# Antibody Fv variants against a CopY family regulator

The target was a CopY family transcriptional regulator from Eubacteriales: MRTRLSQTEHEIMEFFWDAQKEYDFKELMQHFNEDGGKEWKKQTLNTFLSRLLDKGLLKRRMEGRKAYYRYRLDRKQYEQEKAKEVLENGYDGKISHFIAALTGNDSISDADEQELMEYIQKM

Starting Fv, numbered sequentially along each chain: VH: QVQLQQSGPRLVRPSQTLSLTCAISGDSISNLYHDWSWIRQSPSRGLEWLGRTEAGDSGDNDYAVSVKSRITVNPDTSRNQFTLQLNSVTPEDTALYYCARTGIALSRRAFSYWGQGTLVTVSS VL: QSALTQPASVSGSPGQSITISCTGTSSNIGQFDSVTWYQQHPDKAPKVLLYYVSERPSGVSSRFSGSKSGNTASLTISGLQAEDQADYHCSSLDDNGGLVFGGGTKLTVL

Predicted starting complex, target first:
Amino acid sequence: MRTRLSQTEHEIMEFFWDAQKEYDFKELMQHFNEDGGKEWKKQTLNTFLSRLLDKGLLKRRMEGRKAYYRYRLDRKQYEQEKAKEVLENGYDGKISHFIAALTGNDSISDADEQELMEYIQKM
Amino acid sequence: QVQLQQSGPRLVRPSQTLSLTCAISGDSISNLYHDWSWIRQSPSRGLEWLGRTEAGDSGDNDYAVSVKSRITVNPDTSRNQFTLQLNSVTPEDTALYYCARTGIALSRRAFSYWGQGTLVTVSS
Amino acid sequence: QSALTQPASVSGSPGQSITISCTGTSSNIGQFDSVTWYQQHPDKAPKVLLYYVSERPSGVSSRFSGSKSGNTASLTISGLQAEDQADYHCSSLDDNGGLVFGGGTKLTVL
């Protein structure tokens, strides 16, 4: 699945989502190894960062030979992409099919119906 | 239906600036999930990605190294369009120019929507 | 010169399978799985056939498949048909944050 993150990849993204700035490679090594207790070699961190770049969750800029990393999708955007993939993979991209599956084609409560209608109207 | 409509001159003299516009319908230039690029095609170099303006308010733009010193890609949110400026053109910039949209999320970075193409000739 | 190397041309007969290679470096195809294949008929914009090495968009025939090993991506077309006669382009994410393309391959169906 395109939206699946490994436990480690998710941990790295949570770090970036909590921060609103760029980090260079040394700062990331410091955070995860010295402060976080990982025992990663440089190649290990490079591999995770490369996977996250490939997934479009991080972006990189170069200043000379130094690389700086920051998130490209914030946490909300990532969660929306996960929801879209669930619909695409199992429900033909249709919200109605997803709702039918969740409810088993039973009716929803009046309270849930009202809440859903209010949300749709705000859209 | 997403559509990309290109406009701009088809003949430009050497040393001048090539300017093209891509108007967007069915989507927003400010869509947080899409990037907007210029790509050109010539017999000698094939397809060549030139640059993009990134989604949202970040204002970050990326340009191909080969043209980075001469190129600007600008969004225009009020008109829902984006432009290409390529300075100091030479006959080697003669090509068919396309604008295109790509998604930015989760390996959906493929150009699935393209403008109609604009053949630009750089000649004195 | 293209950043990714493709054969200039490939040919095959109807019903056969053909493979088009796309070779890059450790800075693009070797590092990333954001590899895309496009089909381009004359006077048309390119159309996505495969993305993320092997993923097929809705509406693309299962006769098109993709793979990657090391620095080389491959597009395979099985059950070759006359309408497959077109130009084929590969692209990859590069480690400078941009995209690179192959030079294109002209497929002729004999």

All structures and mutation effects came from computation, and none was measured in an experiment.

## Variant 1

VH E54->I was paired with VH R108->E. In CDR-H2, E54 had formed salt bridges with target K59 and R72, while R108 in CDR-H3 lay near the like-charged target R2. The pair was predicted to impair binding and was dropped. No reliable pose emerged, but losing the salt bridges may have outweighed any relief of repulsion.

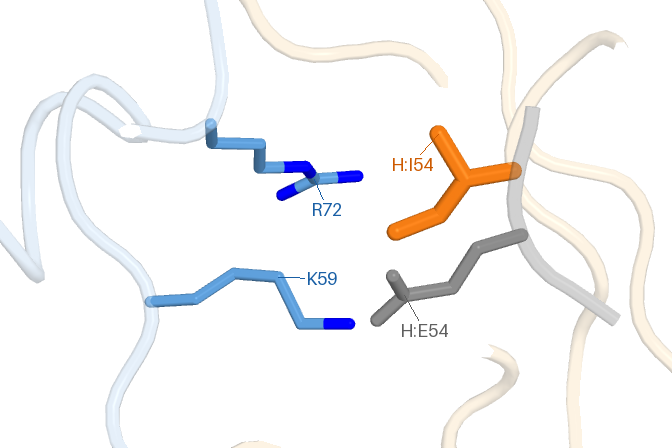
VH E54->I beside target K59 and R72, with the old side chain gray, the new one orange and target residues blue. These views use one predicted model apiece and draw its polar contacts as dashes; a bond that most other predictions lack is treated as absent in the text.

## Variant 2

VH L32->V shortened a CDR-H1 residue whose backbone had hydrogen-bonded to target Q77. It outperformed the start in silico and became the working design. V32 packed against Q77 and made a backbone hydrogen bond to target R72, while VH Y33 and A105 gained contact with target L73. The smaller side chain probably let the loops settle closer.

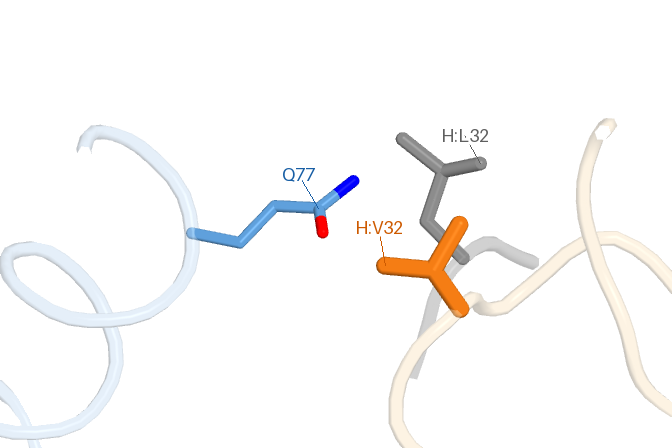
VH L32->V beside target Q77.

## Variant 3

VL L93->V altered a CDR-L3 leucine that had only grazed target L53 and D54. The variant was predicted to bind far more weakly and was set aside. Its pose was uncertain, and such light contacts did not explain the loss; leucine may have supported the loop's shape.

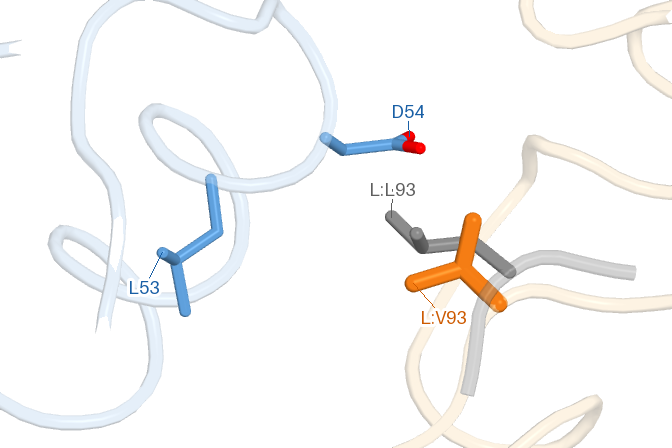
VL L93->V beside target L53 and D54.

## Variant 4

VL S34->R came with VL Y52->I. S34 in CDR-L1 had hydrogen-bonded to target D54 through backbone and side chain, and Y52 in CDR-L2 had brushed target D54 and K55. The combination underperformed severely in silico and was discarded. It could not be placed reliably. Arginine may have crowded a site suited to serine, although the lost tyrosine could also have mattered.

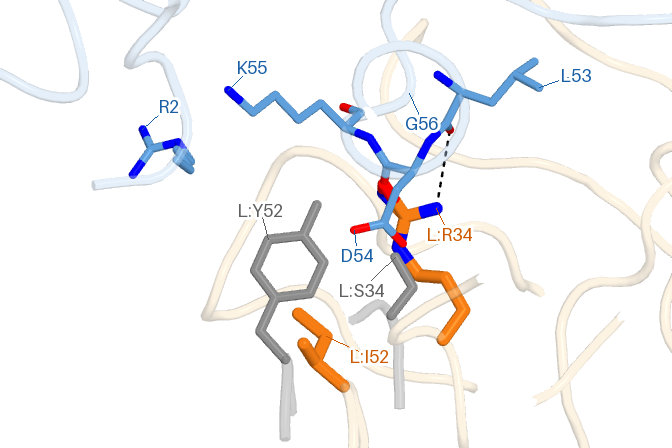
VL S34->R and Y52->I with target R2, L53, D54, K55 and G56.

## Variant 5

VH S107->G accompanied VL D95->N. S107 in CDR-H3 had rested against target R2, and D95 in CDR-L3 had held target R60 by a salt bridge and a backbone hydrogen bond. Predicted binding was much weaker, so neither was kept. No dependable pose resulted; the lost charge and a more flexible CDR-H3 were both plausible causes.

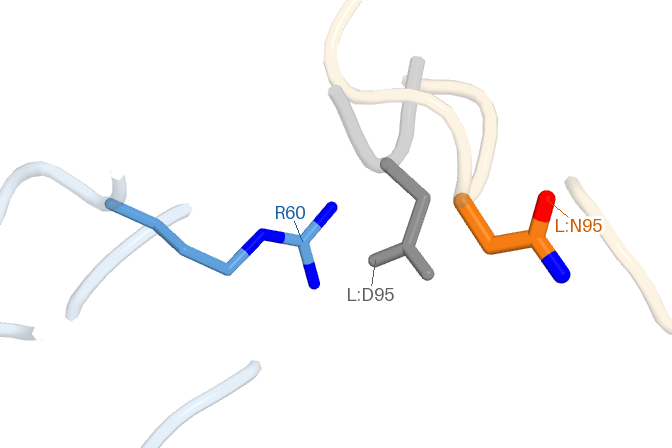
VL D95->N beside target R60.

## Variant 6

VH I104->V trimmed a CDR-H3 residue lying against target R72, and VL Y51->Q changed a framework residue without lasting target contact. Together they were predicted to improve binding and entered the working design. Neither new residue touched the target consistently in this model, but VH R108 no longer sat near target R2, which may have eased repulsion.

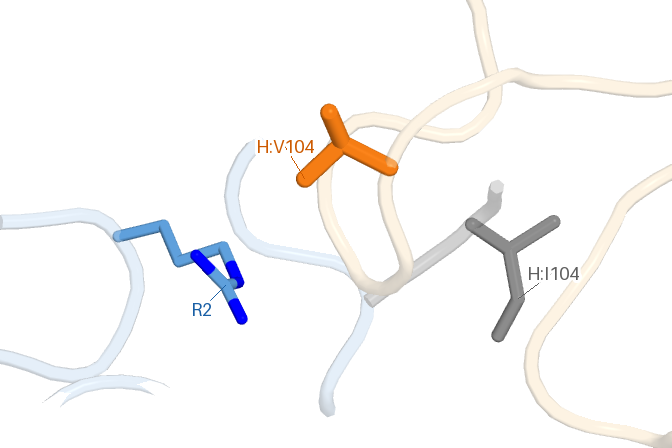
VH I104->V with target R2, the old binder overlaid on the new pose.

## Variant 7

VH D35->E in CDR-H1 and VH T102->L in CDR-H3 replaced residues that had no stable target contact in the working design. This variant was predicted to bind more tightly, and both mutations were carried forward. E35 formed a salt bridge with target R72, while L102 stayed off the target. VH Y33 traded contacts with target Q77 and Q80 for a hydrogen bond to E81, and VH D60 engaged target M62. Glutamate's longer reach may have helped, though neither mutation was tested alone.

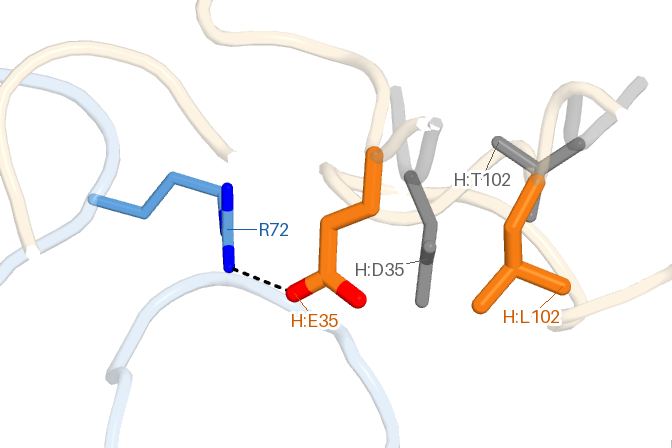
VH D35->E and T102->L with target R72, the old binder overlaid on the new pose.

## Variant 8

VL D33->E lengthened a CDR-L1 residue whose backbone had bonded to target D54, with the two negative charges close together. Predicted binding was essentially unchanged, and D33 stayed. Glutamate kept the bond and avoided the repulsion, but VH R109 lost its hydrogen bond to the D54 backbone, perhaps cancelling the benefit.

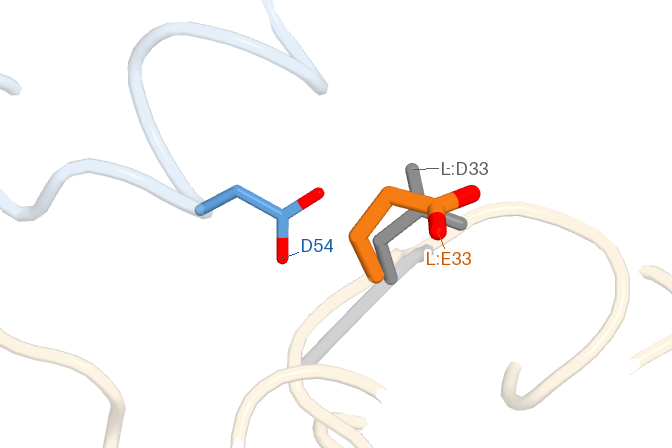
VL D33->E beside target D54.

## Variant 9

VH E35->D and VH V104->I restored two starting residues. E35 had formed a salt bridge with target R72, against which V104 now also packed. The variant underperformed in silico and was dropped. Both contacts survived, but VH Y33 lost its bond to target E81, and VH N61 and A105 lost packing on target R61 and L73. Side-chain length around R72 seemed to influence the neighbouring contacts.

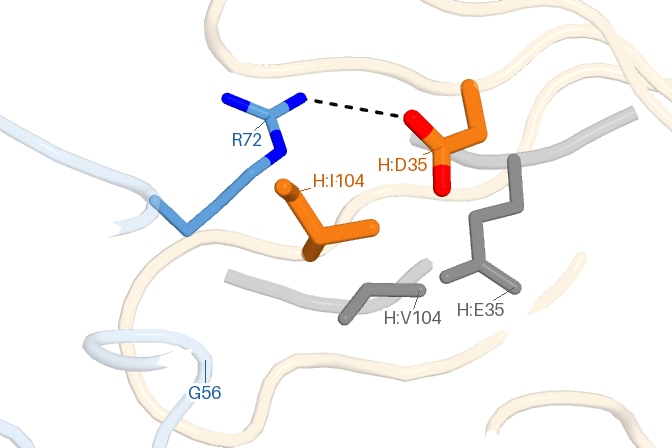
VH V104->I and E35->D with target G56 and R72.

## Variant 10

VH A105->G removed a CDR-H3 methyl group that had touched target L73. The mutation was predicted to impair binding, so alanine remained. Glycine made a backbone hydrogen bond with target K55, but the bonds from VH Y33 to target E81 and VH D60 to target M62 disappeared. The small hydrophobic contact probably helped seat the loop.

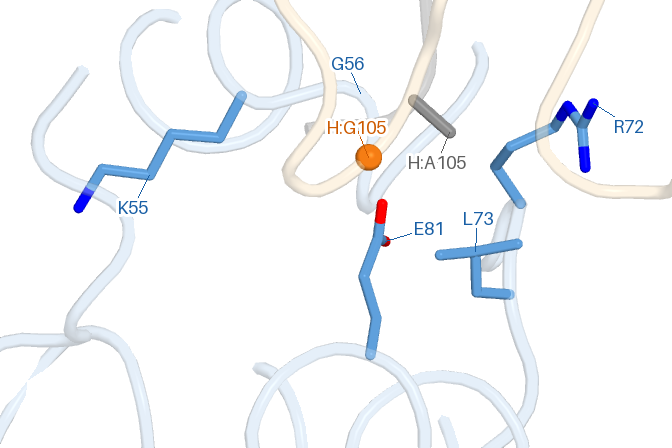
VH A105->G with target K55, G56, R72, L73 and E81.

## Variant 11

VL Q51->Y in the framework was combined with VL G97->L in CDR-L3. Neither old residue had maintained a target contact. The variant performed about equally in silico, leaving the working design unchanged. Y51 stayed off the target, while L97 packed against target L53 and R60. Lost packing of VL F32 on L53 and VH N61 on target R61 may have offset that gain.

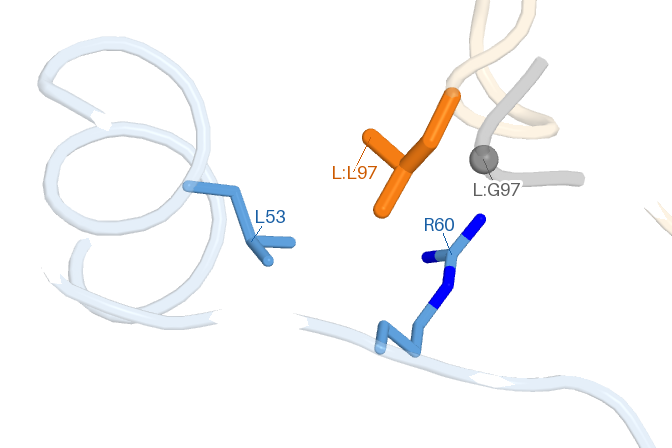
VL G97->L beside target L53 and R60.

## Variant 12

VL L93->E put a charge where leucine had lightly touched target L53 and D54. It was predicted to impair binding greatly and was not retained. Modelling gave no trustworthy pose. A carboxylate might have disturbed the loop's packing or repelled D54.

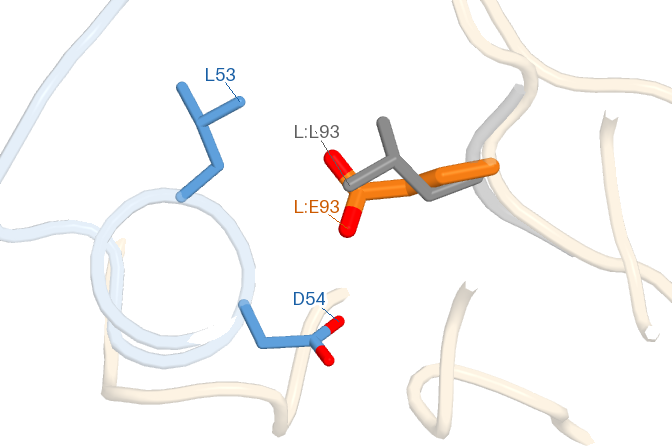
VL L93->E with target L53 and D54, the variant overlaid on the earlier design's pose.

## Variant 13

VH L106->Q replaced a CDR-H3 leucine nestled among target T3, L57, L73 and E81, its backbone bonded to target K55. Much weaker binding was predicted, and leucine stayed. Glutamine gave up those contacts and hydrogen-bonded to target R2 and E88, while VH R108 again approached R2. The polar amide apparently could not replace leucine in this largely nonpolar patch.

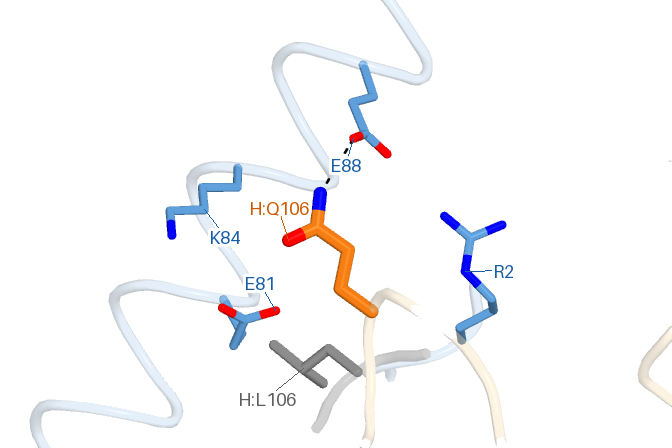
VH L106->Q with target R2, E81, K84 and E88, the old binder overlaid on the new pose.

## Variant 14

VH V104->I was tried with VL D33->E. V104 had packed against target R72, and the D33 backbone had bonded to target D54. The pair underperformed in silico and was discarded. Those contacts persisted, but VH A105 and L106 left target L73, and VH R108 neared target R2. Because D33->E alone had been neutral, the bulkier isoleucine was the likelier cause.

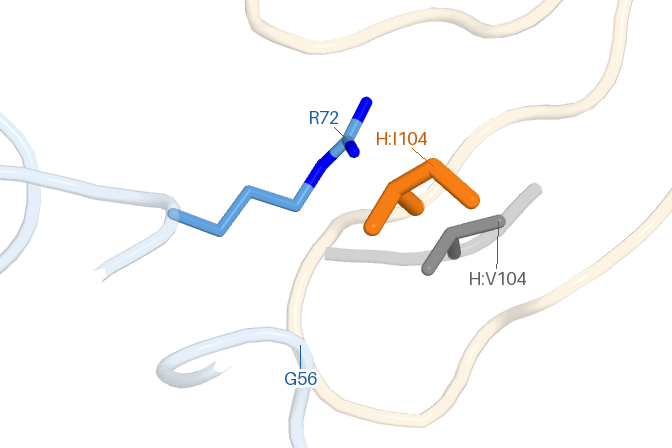
VH V104->I beside target G56 and R72.

## Variant 15

VH D60->S was paired with VL L93->W. D60 in CDR-H2 had packed against target M62 and bonded to the backbones of M62 and G64; L93 had skimmed target L53 and D54. The variant was predicted to bind far more weakly and was dropped. Serine still engaged M62 but not G64, tryptophan found no lasting contact, and VL F32 left L53. The other L93 mutations cast suspicion on tryptophan, without clearing serine.

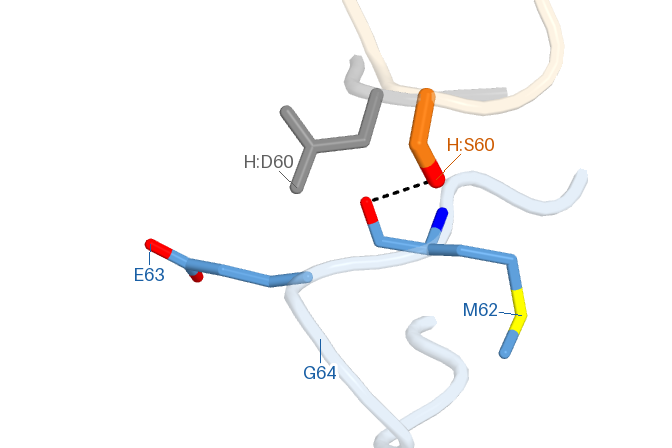
VH D60->S beside target M62, E63 and G64.

## Variant 16

VH Y33->Q removed a CDR-H1 tyrosine that had packed against target L73 and E81 and hydrogen-bonded to the latter. It underperformed in silico, so tyrosine was retained. The pose shifted: glutamine bonded to target Q77, Q80 and K84, while VH D60 lost target M62 and G64. The aromatic ring may have held the Fv in an orientation that reached both regions.

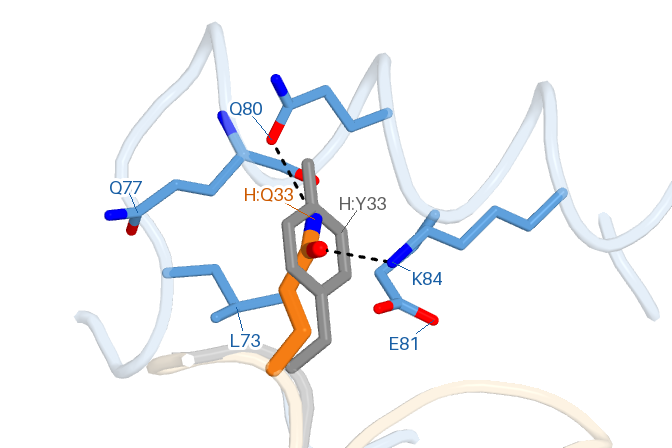
VH Y33->Q with target L73, Q77, Q80, E81 and K84, the old binder overlaid on the new pose.

## Variant 17

VL D33->E and VL S34->R changed neighbours whose backbones had both bonded to target D54, as had the serine hydroxyl. They were predicted to impair binding and were not adopted. The backbone bonds remained, but the hydroxyl bond was gone and VH R109 lost its bonds to target L53 and D54. With D33->E neutral alone, arginine was probably responsible, despite a charge complementary to D54.

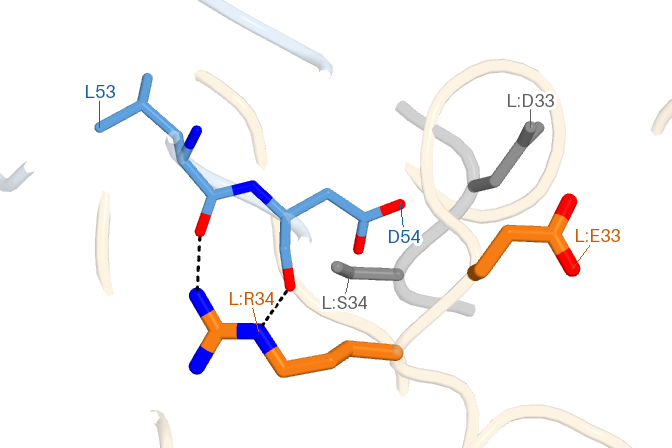
VL S34->R and D33->E with target L53 and D54.

## Final design and what the predictions favored

Variant 7 was the best design and was predicted to bind far more tightly than the start. It carried VH L32->V, D35->E, T102->L and I104->V, plus VL Y51->Q.

Final sequence: VH: QVQLQQSGPRLVRPSQTLSLTCAISGDSISNVYHEWSWIRQSPSRGLEWLGRTEAGDSGDNDYAVSVKSRITVNPDTSRNQFTLQLNSVTPEDTALYYCARLGVALSRRAFSYWGQGTLVTVSS VL: QSALTQPASVSGSPGQSITISCTGTSSNIGQFDSVTWYQQHPDKAPKVLLQYVSERPSGVSSRFSGSKSGNTASLTISGLQAEDQADYHCSSLDDNGGLVFGGGTKLTVL

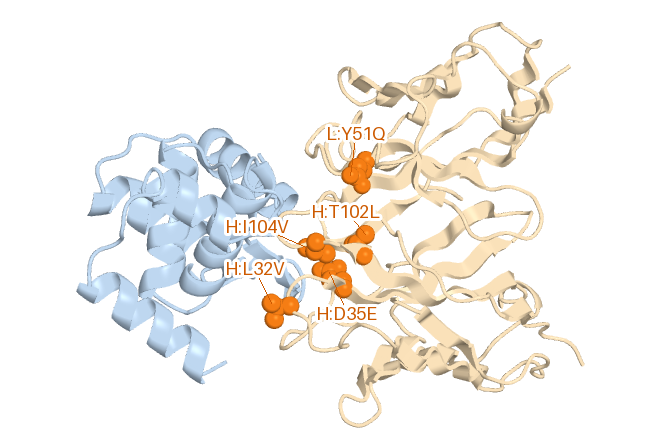
The final complex, with the target pale blue, the binder pale orange and side chains differing from the start as orange spheres.

The predictions favored nonpolar packing around target L57 and L73, supplied by VH L106, the small A105 and the aromatic Y33, which also bonded to target E81. Target R72 was best met by glutamates at VH 35 and 54, with compact valines at VH 32 and 104. VH D60 and N61 hydrogen-bonded to the backbone around target M62. Target D54 suited a small hydrogen-bonding serine at VL 34, supported by VL F32 and VH R109.

The models argued against glutamine at VH 33 or 106, glycine at VH 105 and arginine at VL 34. They also favored keeping VL L93, since every variant that replaced it fared far worse despite its marginal target contact. New hydrogen bonds generally did not make up for lost hydrophobic packing.